The target is a CSD domain-containing protein from Ligilactobacillus equi, possibly a single domain of it.

Target sequence: MLTGTVSRFNSDKGFGFIELDGNKANPIFVYRSAIMTATRTLAKGQKVSFQVVRGLKNVQAVMVKPIED

Starting nanobody, numbered sequentially along the chain: QVQLVESGGGPVEAGGSLRLSCAASGRTSSIEMMAWFRQAPGKEREFLSVLIYLLDTTSIADSVKGRFTMSRDPAKITVYLQMNGLKPEDTAVYYCAAQTRYSDIPYPSRGAYDDWGQGTQVTVSS

Modelled complex:
């Protein structure tokens, strides 16, 4: 299981980016539909757990869940 | 499932460098991640770095950032740990680990990995 921090989330367009813990260079794309919260939204700075899959154009985060710490 | 063999350990003077290698064999197509850990005498295994194959990306622990670098062979399932600026406190057995099955355990935890090498000793003298 991967962990990281939300670097940005565009609520209007329904996507965001996650910085992997220990490596900020290549943020990982996340669609709103992959967010496992009631609101399907994330805030900048939110700690998350996730998995990755190969999407059509890029690798993207799935099963994205808020975590403490 | 996979066999992991570390090499490149040994004695080194403080300030020196070593490059560790971990060669994987067996069902290597199942490997999702490979990681380096170390264990000093009387301490728990400490996470150092991970390579996440799908991302082609490494993550490195803050304690060794700037001194240690993880890389991979482009043709083989082999990973390296380049260790620079070695200190006596880096003395430990260094382990290679692989995740070949999904785990809900976060990747810095030893429990996320289901195959381990036997380890290679690194001894840094002052």
């Amino acid at each position: 299981m991967l962990t990281g921090t939300v670097s940005r989330f565009n609520s209007d367009k329904g996507f965001g980016f996650i910085e992997l813990d220990g490596n900020k260079a290549n943020p990982i794309f996340v669609y709103r539909s992959a967010i496992m919260t009631a609101t399907r939204t994330l805030a900048k700075g939110q700690k998350v757990s996730f998995q990755v899959v190969r999407g059509l154009k890029n690798v993207q985060a799935v099963m994205v869940k808020p975590i403490e710490d | 499932q996979v066999q992991l063999v570390e090499s490149g350990g040994g004695p080194v003077e403080a300030g020196g460098s070593l490059r560790l290698s971990c060669a994987a064999s067996g069902r290597t197509s199942s490997i999702e991640m490979m990681a380096w850990f170390r264990q000093a005498p009387g301490k728990e295994r400490e996470f150092l770095s991970v390579l996440i194959y799908l991302l082609d990306t490494t993550s490195i622990a803050d304690s060794v950032k700037g001194r240690f670098t993880m890389s991979r062979d482009p043709a083989k399932i082999t990973v390296y740990l380049q260790m620079n600026g070695l200190k006596p406190e880096d003395t430990a057995v260094y382990y290679c680990a692989a995740q070949t099955r999904y785990s809900d355990i976060p990747y810095p935890s030893r429990g996320a990995y289901d195959d381990w090498g036997q380890g290679t000793q690194v001894t840094v003298s002052s």

All structures and binding outcomes here are computed predictions, not assay measurements.

## Variant 1: L55M, S103D

In the binder's CDR2, L55 rests against target I28, V52 and V59, while S103 in CDR3 forms a backbone hydrogen bond with target M1. Substituting both is expected to hurt greatly, so the starting design remains the reference. No reliable binding geometry emerges, and either substitution could be responsible.

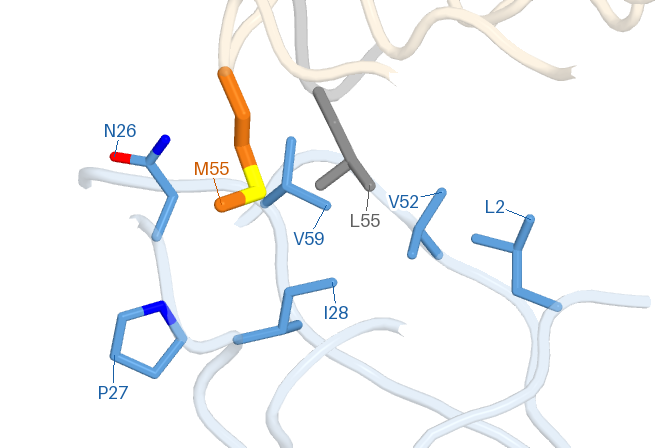
L55M near target I28, V52 and V59, with the old side chain gray, the new one orange and target residues blue. Throughout, dashed lines are the polar contacts of just the one model drawn; the discussion ignores those that don't recur across predictions.

## Variant 2: I52A

CDR2 residue I52 lies against target L2 and L20. Shortening it to alanine is expected to hurt. The complex cannot be modelled with confidence, plausibly because a methyl group is too small to cover these leucines.

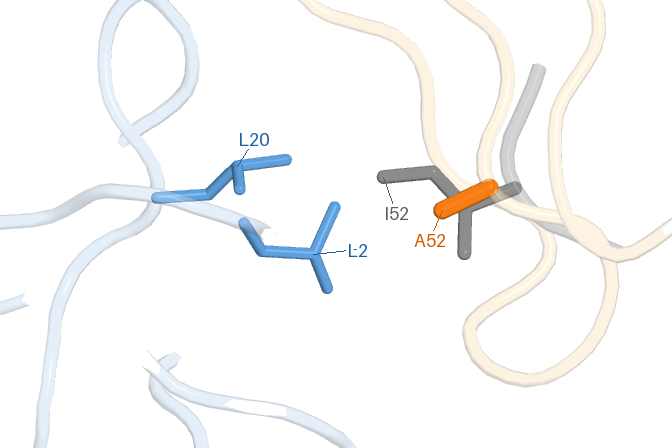
I52A beside target L2 and L20.

## Variant 3: Y102R, P108S

In CDR3, Y102 leans on target Q51 and hydrogen-bonds to it, while P108 has no lasting target contact. The pair is expected to help greatly and becomes the reference. R102 hydrogen-bonds to the backbone of target V52, and binder S103 gains a backbone hydrogen bond to Q51. Arginine's long, flexible donor may suit this strand, though S108, still without steady contact, could also contribute.

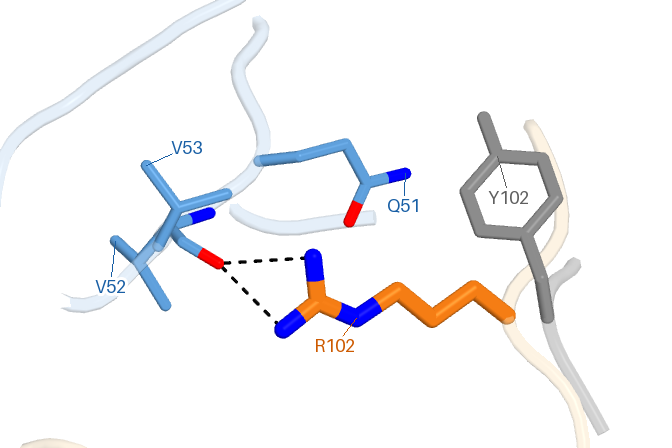
Y102R beside target Q51, V52 and V53.

## Variant 4: L54F

L54 in CDR2 covers target V52, V53, R54 and V59. Phenylalanine is expected to make little difference and is not adopted. The ring reaches the same residues, while binder L55 loses target I28. This largely nonpolar patch appears to accept either side chain.

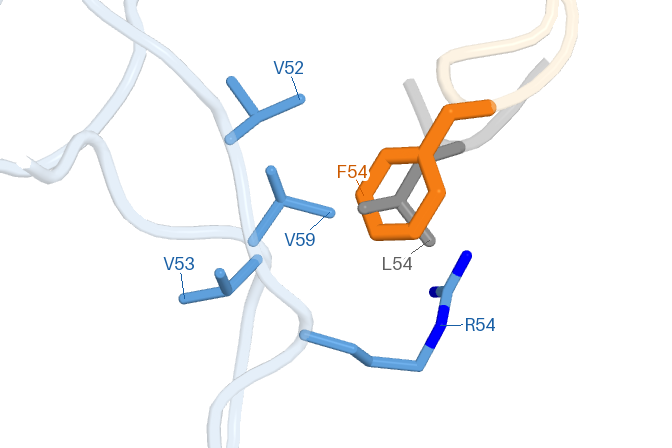
L54F against target V52, V53, R54 and V59.

## Variant 5: P106W

P106 in CDR3 sits against target M1. A tryptophan here is expected to hurt badly, even though it keeps M1 and adds target T3 and I67. Proline may matter for shaping the loop, whose neighboring residues bond to the M1 backbone.

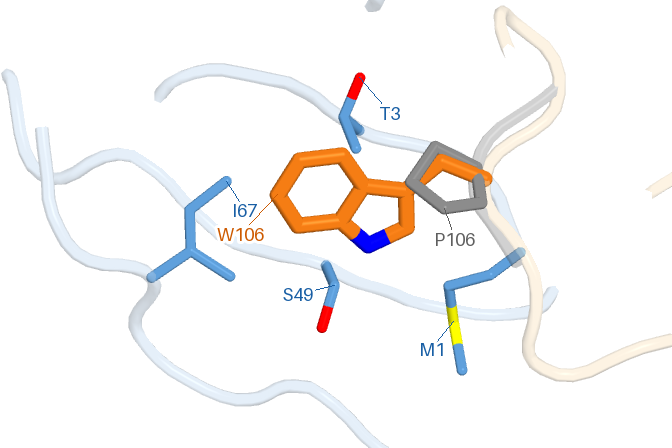
P106W near target M1, T3 and I67.

## Variant 6: L55I

Binder L55 contacts target I28, V52 and V59. Its isomer is expected to leave binding about the same, and the reference stands. I55 keeps the valines but loses I28, and binder L54 loses V59, so these contacts seem dispensable.

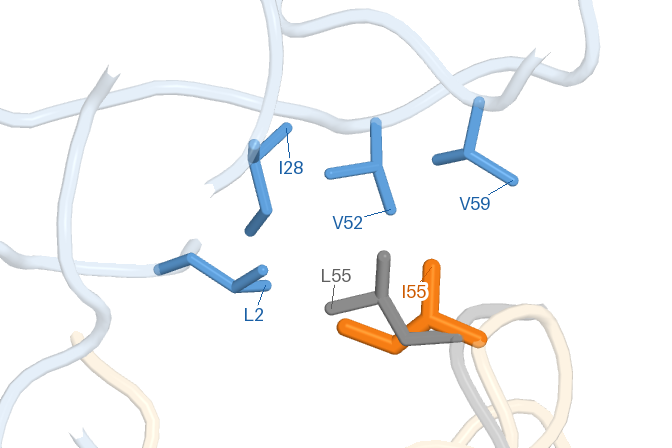
L55I near target I28, V52 and V59.

## Variant 7: R102W

Binder R102 hydrogen-bonds to the target's V52 backbone. The change to tryptophan is expected to hurt severely. W102 instead lies against target Q51 and hydrogen-bonds to it, as tyrosine did, and binder S103 loses its bond to Q51. A ring here seems to displace a better polar arrangement.

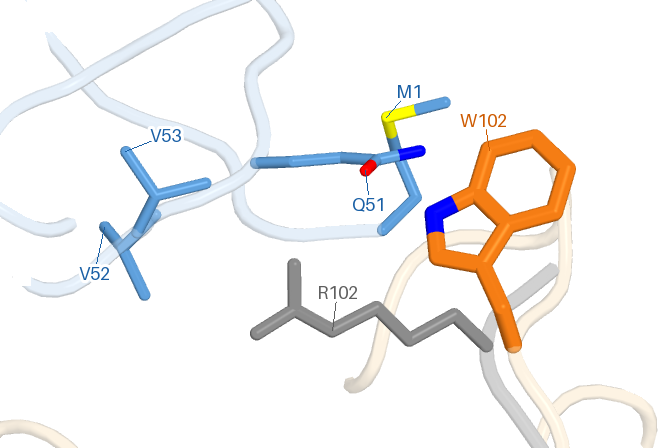
R102W beside target Q51 and V52.

## Variant 8: L54D, D104E

Binder L54 covers the patch around target V52 and V59, while D104 in CDR3 only grazes target M1 and Q51. Together the substitutions are expected to hurt greatly. The nanobody docks differently, with D54 forming a salt bridge to target R54 and E104 brushing target V53, G55 and L56. The ion pair probably cannot replace the lost nonpolar contact, although the effect of E104 is not separated.

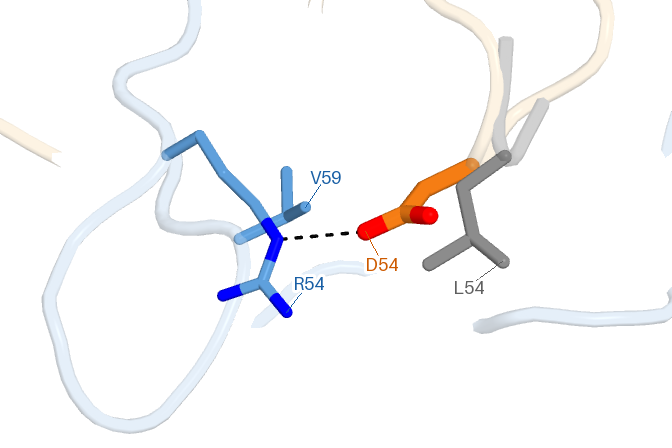
L54D near target R54 and V59, with the old binder superimposed on the new pose.

## Variant 9: T58S, S59H, Y107W

In CDR2, the T58 backbone bonds to target N23, and S59 touches target G22 and bonds to the D21 backbone. Y107 in CDR3 lies against target L2 and L20 and hydrogen-bonds to the M1 and D21 backbones. This combination is expected to hurt substantially.

S58 loses the N23 bond, while H59 keeps its D21 bond. W107 retains M1 and the leucines but touches D21 without bonding to it. Binder I52 loses target L20, which binder L55 and T57 now meet. The larger side chains may disturb the fit around this target loop.

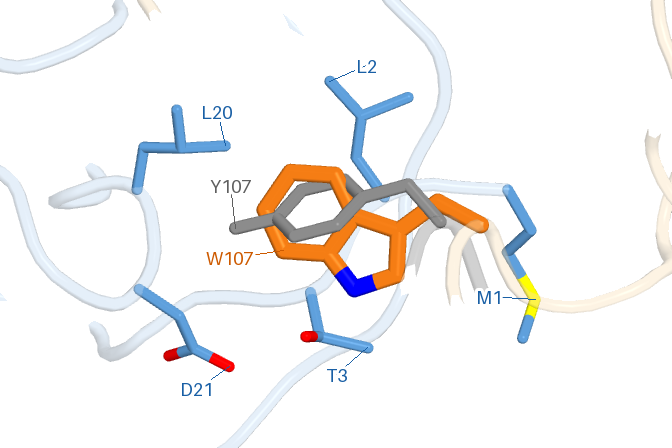
Y107W among target M1, L2, L20 and D21.

## Variant 10: T58H, S103Y

Binder T58 bonds through its backbone to target N23, and S103 does so to target M1 and Q51. Replacing both is expected to hurt. In a different binding orientation, H58 grazes target L2 and Y103 meets target R54, G55 and L56. The original hydrogen bonds are gone, perhaps because one or both rings cannot be accommodated.

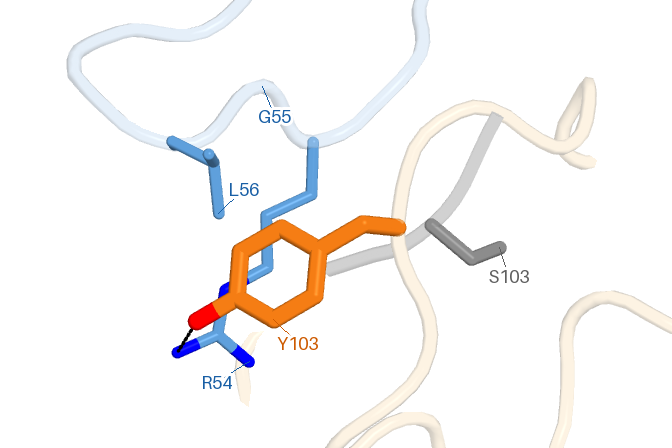
S103Y near target R54, G55 and L56, with the old binder superimposed on the new pose.

## Variant 11: L55I, R102S, Y107H

Binder L55 touches target I28, V52 and V59, R102 bonds to the V52 backbone, and Y107 spans target M1, L2, L20 and D21. The set is expected to hurt. I55 loses I28, S102 has no persistent partner, and H107 keeps only M1 and L2. Binder L54 trades target V59 for a backbone bond to target R54. Since L55I alone is neutral, the shorter CDR3 side chains are the likelier cause.

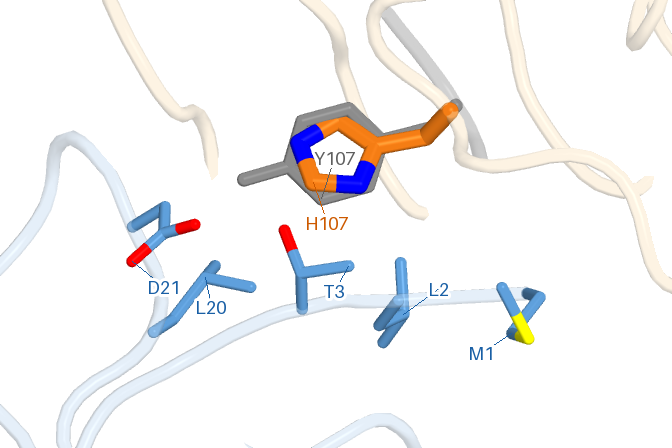
Y107H near target M1, L2, L20 and D21.

## Variant 12: R102S, Y107H

Here L55 stays, and only the residues reaching target V52 (R102) and target M1, L2, L20 and D21 (Y107) change. This too is expected to hurt. The same CDR3 contacts disappear, and a new one between binder S59 and target L20 does not compensate. L55I is therefore not needed for the decline, but the shares of S102 and H107 remain unknown.

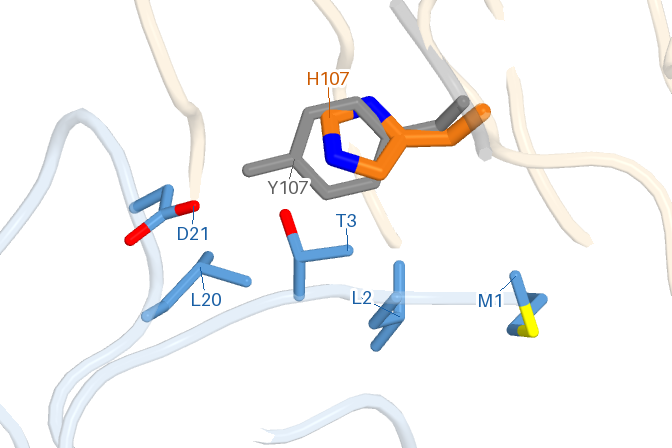
Y107H beside target L2, L20 and D21.

## Variant 13: T58V

Binder T58 holds target N23 through a backbone hydrogen bond. Valine is expected to help, and this variant becomes the reference. The bond persists, so the contacts do not explain the gain. Valine keeps threonine's branched shape, and the hydroxyl appears unnecessary.

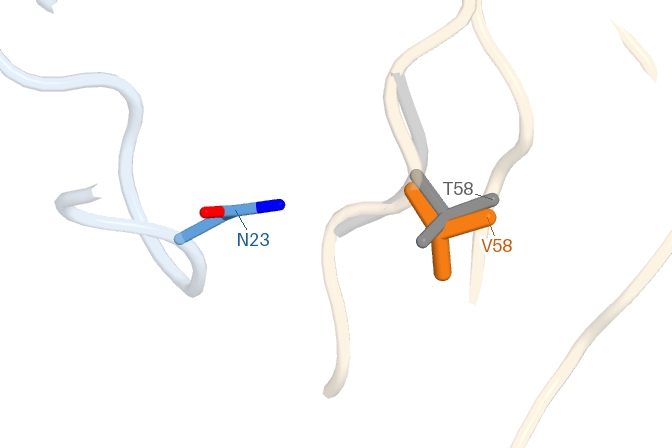
T58V beside target N23.

## Variant 14: V58H, R102T, Y107A

Binder V58 bonds to target N23 and R102 to target V52, while Y107 engages target M1, L2, L20 and D21. Changing all three is expected to hurt greatly. H58 keeps its backbone bond, T102 merely rests on target Q51, and A107 retains only the M1 backbone bond. Binder I52 also loses L20, and T57 now hydrogen-bonds to N23. Uncovering the target leucines and losing the V52 bond are both plausible costs.

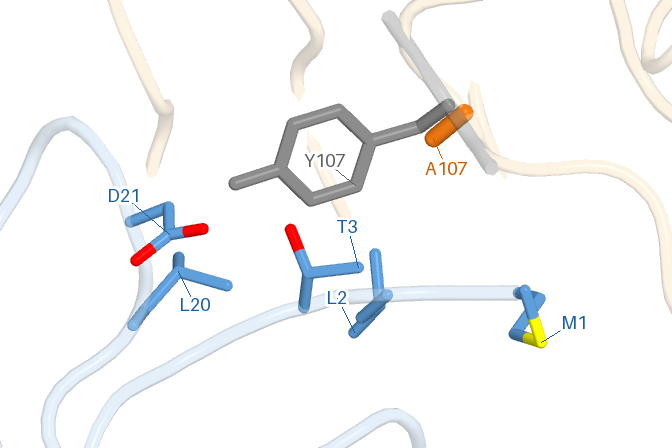
Y107A near target M1, L2, L20 and D21.

## Variant 15: R102F, P106M, Y107L

In CDR3, R102 bonds to target V52, P106 touches target M1, and Y107 links the target's N-terminus to L20 and D21. These substitutions are expected to hurt severely. No dependable complex is predicted, possibly because the loop loses hydrogen-bonding side chains and its proline at once.

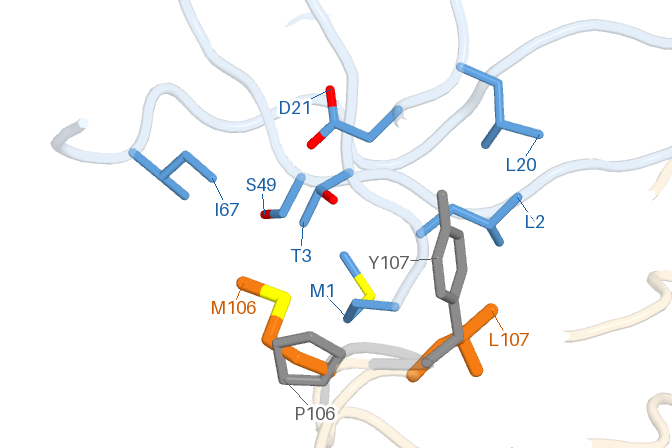
Y107L and P106M near target M1, L2, T3 and L20.

## Variant 16: I105F, P106F

Binder I105 pairs backbone to backbone with target M1, and P106 rests on that residue. Two phenylalanines here are expected to hurt badly. Both contacts survive and F106 also reaches target T3, but binder M33 in CDR1 loses target L2, and Y107 loses L20. The added bulk may pry the binder away from the leucines.

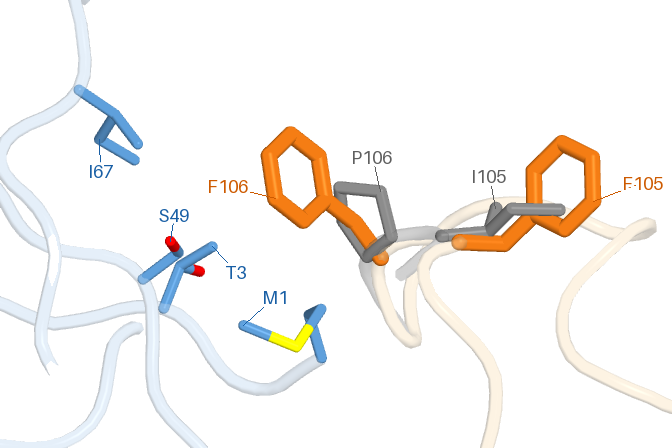
P106F and I105F near target M1 and T3.

## Variant 17: L54F, L55I, G111K

Binder L54 covers target V52, V53, R54 and V59, L55 meets target I28, V52 and V59, and G111 in CDR3 has no stable contact. The combination is expected to help and becomes the reference. F54 loses V59 but gains a backbone hydrogen bond to target R54, I55 keeps only V59, and binder M33 leaves target L2. K111 makes no steady contact. L54F and L55I are each neutral alone, so the gain may come from their pairing or indirectly from the lysine.

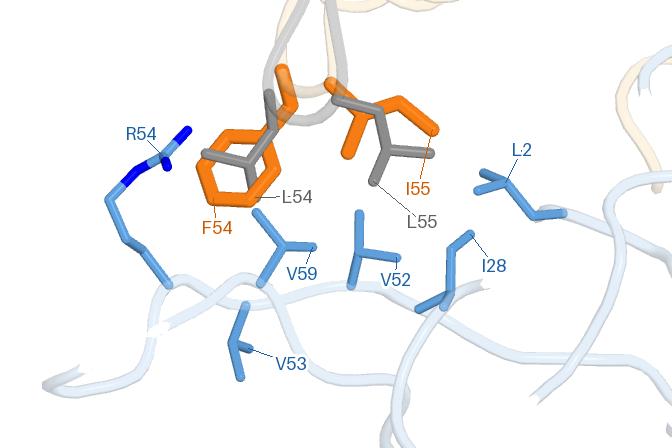
L54F and L55I near target V52, V53, R54 and V59.

## Variant 18: R102Y

Binder R102 still bonds to the target's V52 backbone. Restoring the original tyrosine is expected to hurt greatly. Y102 returns to target Q51, and binder S103 loses its bond there, just as with tryptophan. This isolated reversal suggests that arginine supplies much of the gain in variant 3.

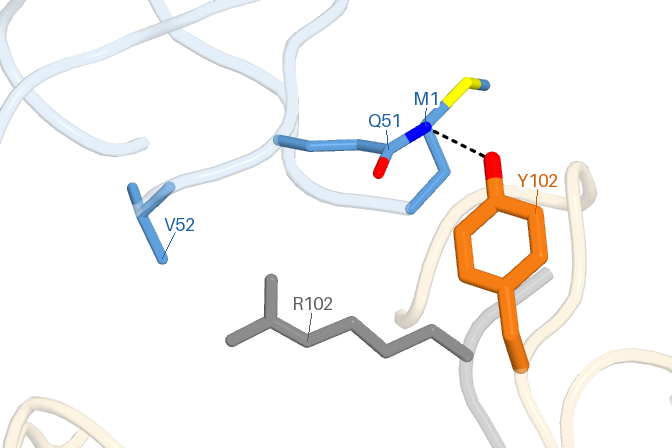
R102Y beside target Q51 and V52.

## Variant 19: Q99N, D104I, P106I

In CDR3, Q99 and D104 only skim target M1, while P106 rests on target M1 and T3. The set is expected to hurt substantially. The binder shifts, leaving N99 without steady contact, I104 grazing target V53, and I106 against target Q51 and M63. Binder E32 gains a salt bridge to target R54, but F54 loses its bond there, I52 trades target L20 for V52, and T57 leaves target N23. Losing the proline may reshape the loop, though the other substitutions could contribute.

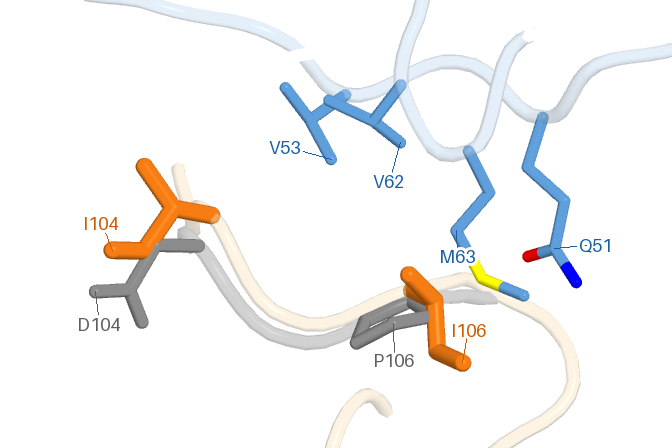
P106I and D104I near target Q51, V53 and M63, with the old binder superimposed on the new pose.

## The resulting design

Variant 17 is the best overall, carrying L54F, L55I, T58V, Y102R, P108S and G111K. Its interface is modelled with confidence, and it is predicted to bind far better than the starting nanobody.

Final sequence: QVQLVESGGGPVEAGGSLRLSCAASGRTSSIEMMAWFRQAPGKEREFLSVLIYFIDTVSIADSVKGRFTMSRDPAKITVYLQMNGLKPEDTAVYYCAAQTRRSDIPYSSRKAYDDWGQGTQVTVSS

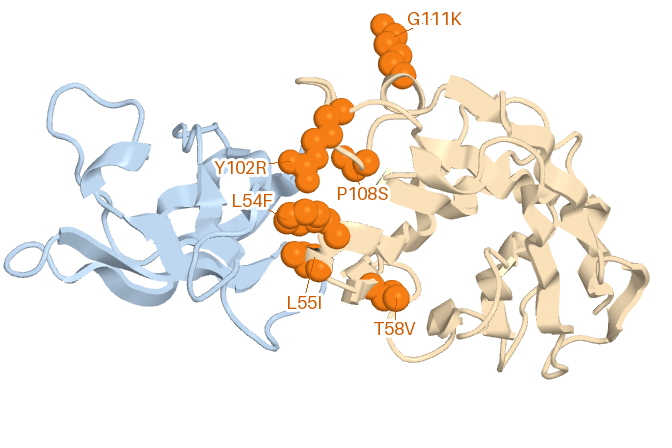
The final complex, with the target pale blue, the binder pale orange and the substituted side chains as orange spheres.

## What this target wants

The predictions favor nonpolar cover of the target's leucines and valines, framed by backbone hydrogen bonds. Binder I52 and Y107 cover target L2 and L20, and the tyrosine also reaches the D21 backbone. Binder position 54 suits leucine or phenylalanine against target V52 to R54, and position 55 suits leucine or isoleucine against target V59.

In CDR3, the clearest preference is for arginine at 102, bonding to the target's V52 backbone. The backbones of binder S103, I105 and Y107 hold target M1, with proline favored at 106. Along the target's D21 to N23 loop, binder T57, V58, S59 and framework I60 complete the interface, with valine preferred over threonine at 58.

The predictions disfavor aromatic rings at binder position 102, tryptophan at 106 and alanine at 52. Every variant replacing S103, P106 or Y107 also fares worse, though nearly always alongside other substitutions. Extra contacts or a new salt bridge are not expected to pay when they come with a disturbed fit elsewhere.